A nanobody against Cas6/Cmx6, swap by swap

The surface we are looking at combines a short, largely hydrophobic helix, an exposed strand edge flanked by charged side chains, and loops that include a stretch near the amino terminus. It belongs to the type I-MYXAN CRISPR-associated protein Cas6/Cmx6 from Cyanophyceae, and the binder covering it is a nanobody. Every structure and every verdict on binding here comes from computation, with no experiment behind it.

Here is the target: MIASVGFSASQDVDLGLEPFVELCFPVRGKYLPADHGYALFCGWVNLDSEIRKQKTVSILTVPGFPDKQGKIILNEYSCLRVRVPIPLIPLAYKLAGKSIRLGIHEIQIGIPEIFTLKPASKLKSRIVVIKGHSEPQSFLVTAQRQLDDLGISAQISIPKDRQGEFCRKTIKVKRYTIVGFTTEVSGLSDDDSIKLQQWGIGGKRHMGCGYFLPCKGGKNV

And here is the starting nanobody: EVQLLESGGGLVQPGGSLRLSCAASGFTGRDIFMSWVRQAPGKGPEWVSAIIYSGGSIDYADSVKGRFTISRDNSKNTLYLQMNSLRAEDTAVYYCAKFVLIRDKIMLYRGQGTLVTVSS

Computed backbone of the complex, before any changes:
């Protein structure tokens, strides 16, 4: 179902924006670096530089089984997930049948299936990065403000690991290491869950950050 | 029964023009967008152009920008491709593709294609 969804008065109810969809590309390859979001984005830019201009696109990193040498092992369940507004489906669909080079690694991109986003009362992103907010308390305050700016009423949290520490994650962009947090949002209405999946929060959304998935239905990415 | 019927292909000299049409019928899902895809002899398929249902968002492959124009007439359920300044490398079978939302999945349908030959 692609429906015209009302926006708050502060966000321009009649934006002309289409709903977002998720393209799920099967990928073929053997290994990727465990931290490959930047390289993946660069690989897409090399195929089509237009992606650099498209701020509304979110790109999830490819899942795989970790090895002990900082890589992931790809398998038949590894996929590239991309969220775009409907007018940008052609931009993403053009990846079908192409190869993306990530440093010394290469993946072949298959034909995607395309799905609408589904509501869920609880969503999780493996990593959210907010520039200037690498401590849990300031991160949560700022992340809450970003939810408020989207008009989302929900509870935000950083889950804790087995040692009781907030789940901190990093990504490498060029030579810089950027700190973020695994982030859960709960108590979402159907409409708010779609907003959060469409827009995300935080930066580096082309590099796997701020990509929210339903907590039910499998592995955390 | 769903149908996509392409027409308008033929033989044309370099620098010439053709207009392709694709008549769509029998579809019950929500039209999301339509596209032209081409396949040259011995090569894989190449995306050419796409246009959303409303007509407000249009995209082209770099190889055809400035020469090809996609349009649609929703009242006739017809997709068009105006091809100008044709080159030998535009020789291909051109397929109409239609993306339709059915429940929570966008389904792709493709026609049988129409042959365009650009030759002296």
């Amino acid at each position: 179902m692609i429906a015209s969804v009302g926006f708050s008065a502060s966000q321009d109810v009649d934006l002309g924006l289409e709903p977002f969809v998720e393209l799920c590309f099967p990928v073929r390859g053997k290994y990727l670096p465990a931290d490959h979001g930047y390289a993946l984005f660069c690989g897409w830019v090399n195929l089509d530089s237009e992606i650099r201009k498209q701020k509304t696109v979110s790109i999830l990193t490819v899942p795989g089984f970790p090895d002990k040498q900082g890589k992931i092992i790809l398998n038949e369940y590894s996929c590239l997930r991309v969220r775009v507004p409907i007018p940008l489906i052609p931009l993403a669909y053009k990846l079908a049948g192409k190869s993306i080079r990530l440093g010394i690694h290469e993946i072949q991109i298959g034909i995607p299936e395309i799905f609408t986003l589904k509501p869920a009362s609880k969503l999780k992103s493996r990593i959210v990065v907010i520039k200037g907010h690498s401590e849990p308390q300031s991160f949560l305050v700022t992340a809450q403000r970003q939810l408020d700016d989207l008009g989302i009423s929900a509870q935000i949290s950083i889950p804790k690991d087995r040692q009781g520490e907030f789940c901190r994650k990093t990504i490498k962009v060029k030579r810089y290491t950027i700190v973020g947090f695994t982030t859960e949002v709960s108590g979402l209405s159907d409409d708010d869950s779609i907003k959060l999946q469409q827009w995300g929060i935080g930066g580096k959304r082309h590099m796997g950050c701020g990509y929210f998935l339903p907590c039910k239905g499998g592995k955390n990415v | 029964e769903v149908q996509l019927l392409e027409s308008g292909g033929g033989l044309v000299q370099p620098g010439g023009s053709l207009r392709l049409s694709c008549a769509a019928s029998g579809f019950t899902g929500r039209d999301i967008f339509m596209s032209w895809v081409r396949q040259a002899p011995g090569k894989g398929p190449e995306w050419v152009s796409a246009i959303i249902y409303s007509g407000g968002s249009i995209d082209y492959a770099d190889s055809v920008k400035g020469r090809f124009t996609i349009s649609r007439d929703n009242s006739k359920n017809t997709l068009y491709l105006q091809m100008n300044s044709l080159r030998a490398e535009d020789t291909a079978v051109y397929y109409c593709a239609k993306f339709v939302l059915i429940r929570d999945k966008i389904m792709l349908y493709r026609g049988q294609g129409t042959l365009v030959t650009v030759s002296s």

Numbering runs sequentially along each chain, without an antibody scheme. The binder's CDR1, CDR2 and framework Trp47 cover the target from Ile86 to Lys94, while CDR3 reaches Tyr93 and follows the stretch from Glu113 to Lys118. We compare each variant with the incumbent, the best design so far.

We begin in CDR3 with K105V. The binder's Lys105 lies against the target's Phe115 and forms a salt bridge with Glu113. The swap is predicted to destabilize the complex. No reliable pose emerges, but valine is short and uncharged, so loss of the salt bridge is a likely cause.

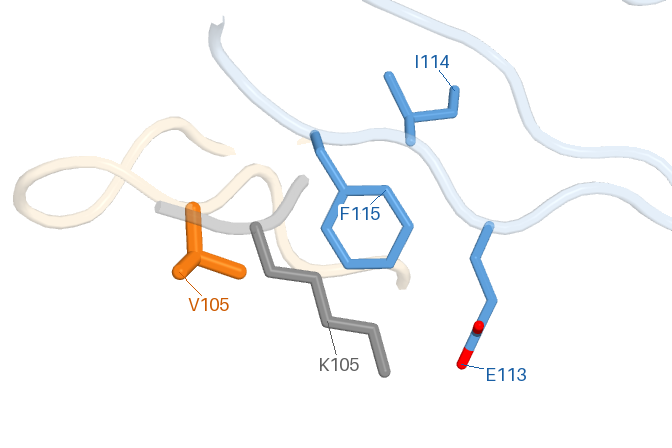
K105V beside the target's Glu113 and Phe115, with the old side chain gray, the new one orange and target residues blue. In every panel, a dashed line is a polar contact in that particular model; the text goes by what most predictions agree on, which may be fewer bonds.

K105F puts an aromatic ring in place of that same lysine, next to the target's Glu113 and Phe115. This too is predicted to destabilize the complex, and the binder's placement is uncertain. Apparently a chance to stack rings does not replace the charge pairing.

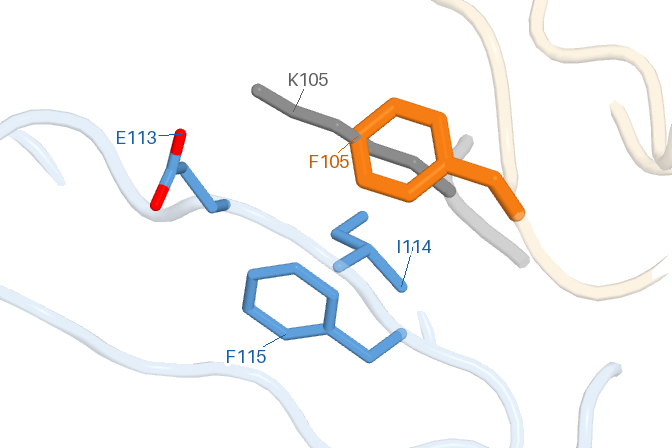
K105F with the target's Glu113, Ile114 and Phe115.

Next door, D104K reverses a charge. The binder's Asp104 makes a backbone hydrogen bond with the target's Thr116 and a salt bridge with Lys118. The prediction is a destabilized complex. We have no dependable structure, though two neighboring lysines would be expected to repel.

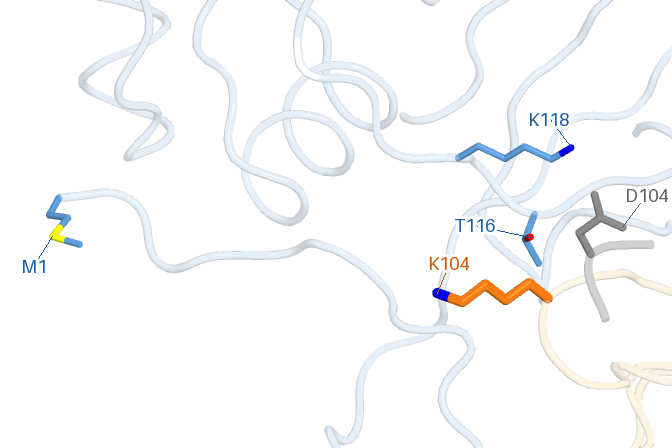
D104K near the target's Thr116 and Lys118.

I106L moves a side-chain branch in CDR3, where Ile106 rests against the target's Ile114 and pairs with its backbone. The variant is predicted to destabilize the complex, and its pose is unresolved. Isoleucine's beta branch favors an extended backbone, so leucine may suit this strand pairing less well.

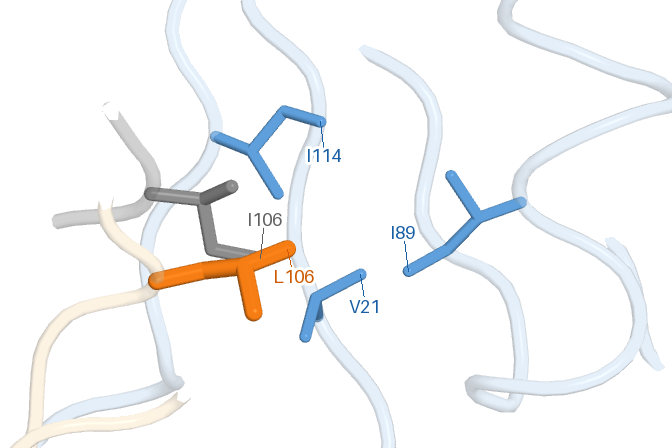
I106L among the target's Val21, Ile89 and Ile114.

I52W/I106V enlarges the CDR2 residue touching the target's Pro87 and trims the CDR3 residue touching Ile114. Together the swaps are predicted to destabilize the complex, so the start remains the incumbent. Without a trustworthy pose, we cannot tell whether tryptophan crowds, valine leaves a gap, or both.

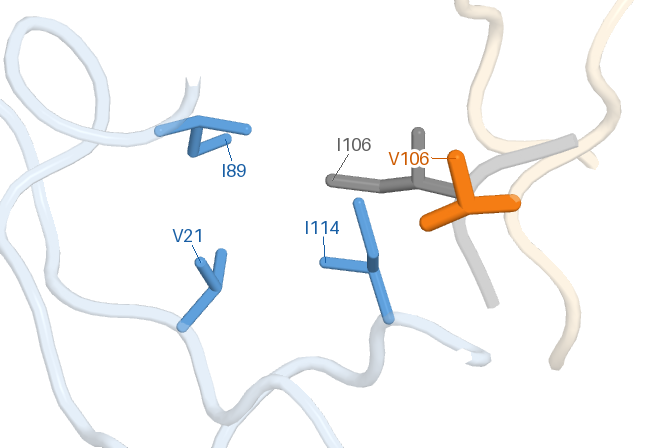
I106V laid onto the earlier design's pose, with the target's Val21, Ile89 and Ile114.

Now take S57Y in CDR2, where a small serine touches the target's Pro87. This swap is predicted to stabilize the complex greatly, and the variant becomes the incumbent. The tyrosine reaches the target's Phe7, Leu88 and Pro90. The binder also shifts, adding salt bridges from its Arg30 and Asp59 to the target's Glu18 and Lys94, respectively. The ring probably helps by burying nonpolar surface beyond serine's reach.

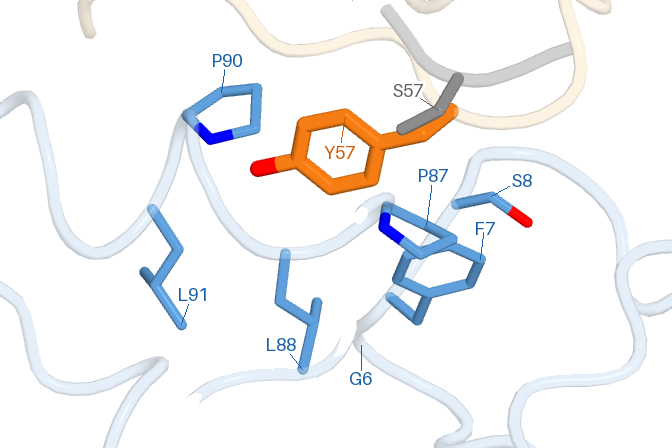
S57Y with the target's Phe7, Pro87, Leu88 and Pro90.

On that background, I32V shortens a CDR1 side chain resting on the target's Ile86. The complex is predicted to be destabilized. The pose moves and valine only grazes Ile86 and Ile89, suggesting that isoleucine's extra carbon keeps this contact snug.

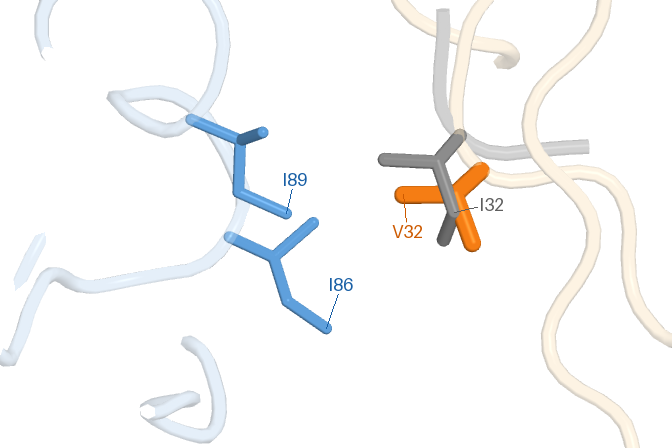
I32V beside the target's Ile86 and Ile89.

K105S places a small polar residue where the binder's lysine still pairs with the target's Glu113 and leans on Phe115. It is predicted to destabilize the complex severely, with no clear pose. Serine, valine and phenylalanine differ widely but all lack a positive charge, which points to the salt bridge.

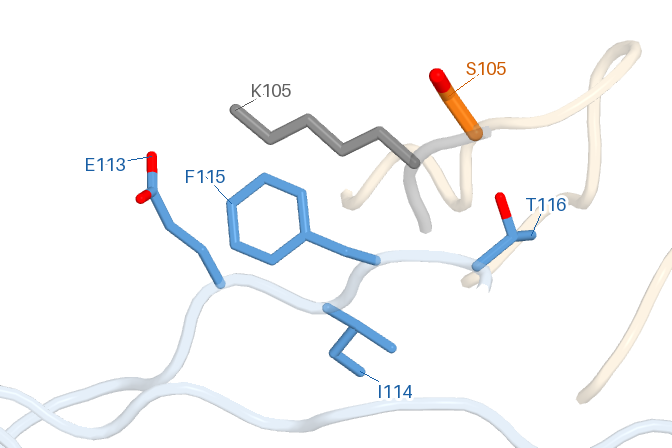
K105S with the target's Glu113, Phe115 and Thr116.

L101Q/I106F changes two CDR3 residues, the leucine against the target's Thr116 and the isoleucine against Ile114. The pair is predicted to destabilize the complex strongly, and we keep the S57Y incumbent. The geometry is uncertain. Phenylalanine may be too bulky beside the strand, but glutamine could share the blame.

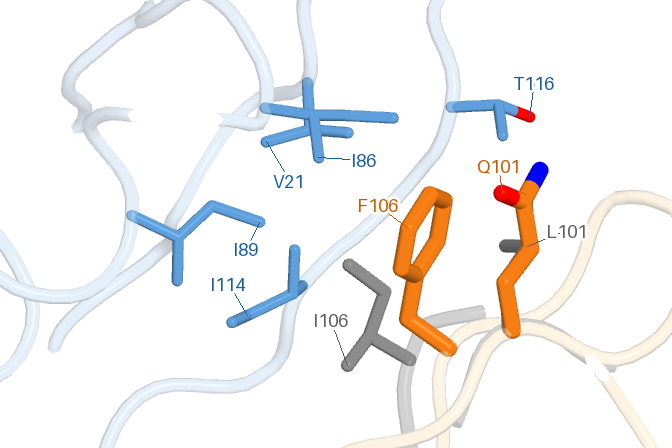
L101Q/I106F among the target's Val21, Ile89, Ile114 and Thr116.

F33L/L101K replaces a CDR1 ring lying on the target's Ile89 and Pro90, along with the leucine on Thr116. The prediction is a much more stable complex, and both swaps go forward in the new incumbent. The binder's Leu33 meets Pro87 and Pro90, while its Lys101 keeps the Thr116 contact. As the pose shifts, its Trp47 picks up the target's Pro90 and Tyr93, and its Tyr57 trades Pro90 for Leu15. The binder's Ala50 also leaves Pro90, and its Arg30 loses the bridge to Glu18. A smaller residue at 33 may let the helix seat better, but neither swap is tested alone.

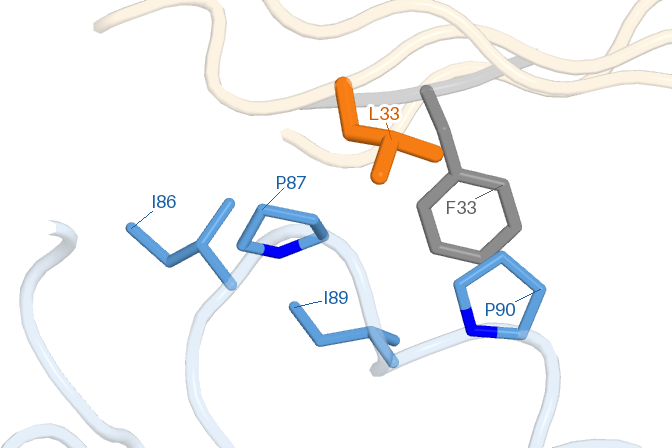
F33L with the target's Ile86, Pro87, Ile89 and Pro90.

D59S removes a charge from CDR2, where the aspartate now only brushes the target's Val5 and Gly6. The swap is predicted to stabilize the complex and joins the incumbent. Serine makes no lasting contact with the target, so contacts do not explain the gain. Perhaps an unpaired charge near the interface carries a cost.

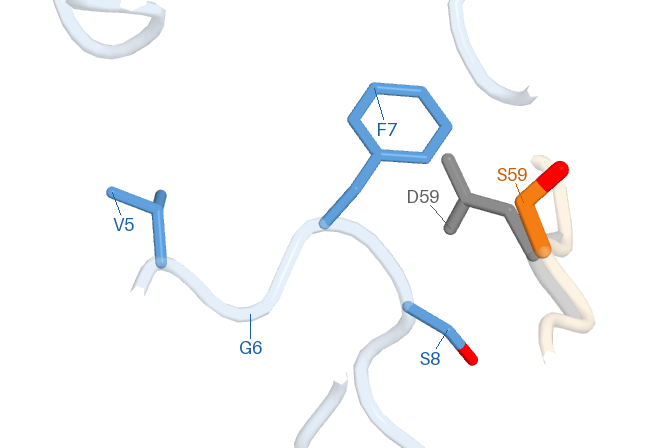
D59S near the target's Val5, Gly6, Phe7 and Ser8.

Back in CDR3, L108W enlarges the residue sitting against the target's Tyr93. The complex is predicted to be heavily destabilized. Tryptophan keeps that contact and even adds a hydrogen bond to Tyr93, while the binder's Leu33 gains the target's Ile86. These contacts do not account for the loss, though the pose shifts, and accommodating the large ring may compromise the wider fit.

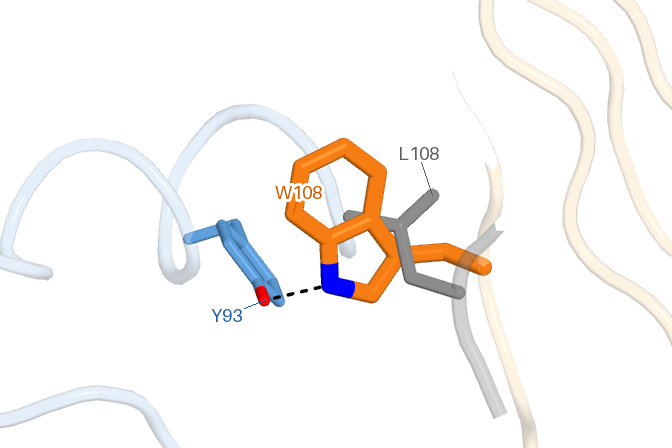
L108W beside the target's Tyr93.

I58T alters a CDR2 residue that makes a backbone hydrogen bond to the target's Gln11. Predicted stability is essentially unchanged, so the incumbent keeps isoleucine. Threonine preserves that bond and adds one to the target's Ser10, which may merely replace a bond to water.

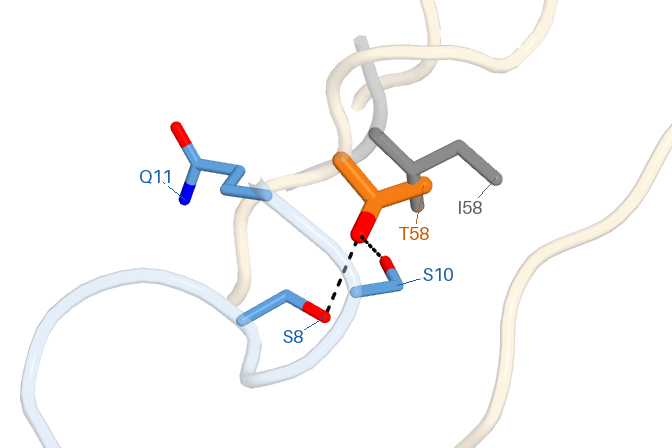
I58T with the target's Ser8, Ser10 and Gln11.

I52F/I58K swaps two CDR2 isoleucines, one touching the target's Pro87 and the other bonded to Gln11. This variant is predicted to destabilize the complex sharply. Phenylalanine reaches the target's Phe7, Ile86 and Pro87, but lysine finds no steady partner. In the shifted pose, the binder's Leu33 loses Pro87 and its Tyr57 loses Leu15. The ring may displace its neighbors, although we cannot separate its effect from the lysine's.

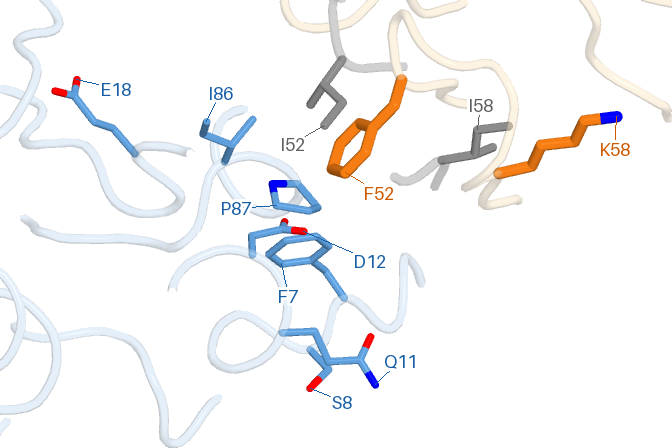
I52F/I58K among the target's Phe7, Gln11, Ile86 and Pro87.

The best design overall therefore carries F33L/S57Y/D59S/L101K. Its interface is modelled with confidence, and its complex is predicted to be far more stable than the starting one.

Here is its sequence: EVQLLESGGGLVQPGGSLRLSCAASGFTGRDILMSWVRQAPGKGPEWVSAIIYSGGYISYADSVKGRFTISRDNSKNTLYLQMNSLRAEDTAVYYCAKFVKIRDKIMLYRGQGTLVTVSS

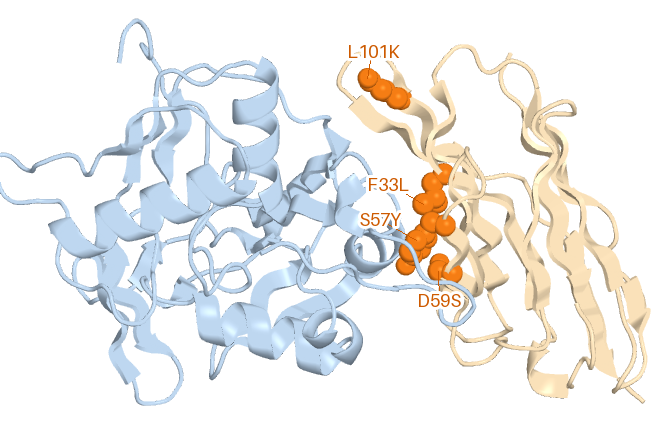
The whole final complex, with the target pale blue, the binder pale orange and the F33L/S57Y/D59S/L101K side chains as orange spheres.

So what does this target want? Along the strand edge, the predictions favor a CDR3 that pairs backbone to backbone and matches the flanking charges: the binder's Asp104 for the target's Lys118, Lys105 for Glu113, and Ile106 against Val21 and Ile114.

Around the helix, they favor medium aliphatic side chains on the binder, namely Ile32, Leu33, Ile52 and Leu108, alongside Trp47 and Phe99, which are never varied. Leu33 is supported only together with Lys101. In CDR2, they favor a tyrosine at 57, spanning the target's Phe7, Leu15 and Pro87, and a small neutral serine at 59, while position 58 accepts isoleucine or threonine.

The predictions argue against reversing the binder's charge at 104, removing it at 105, shortening 32, reshaping 106 or placing tryptophan at 108. Large rings at 52 also look unfavorable, though that evidence comes only from paired swaps.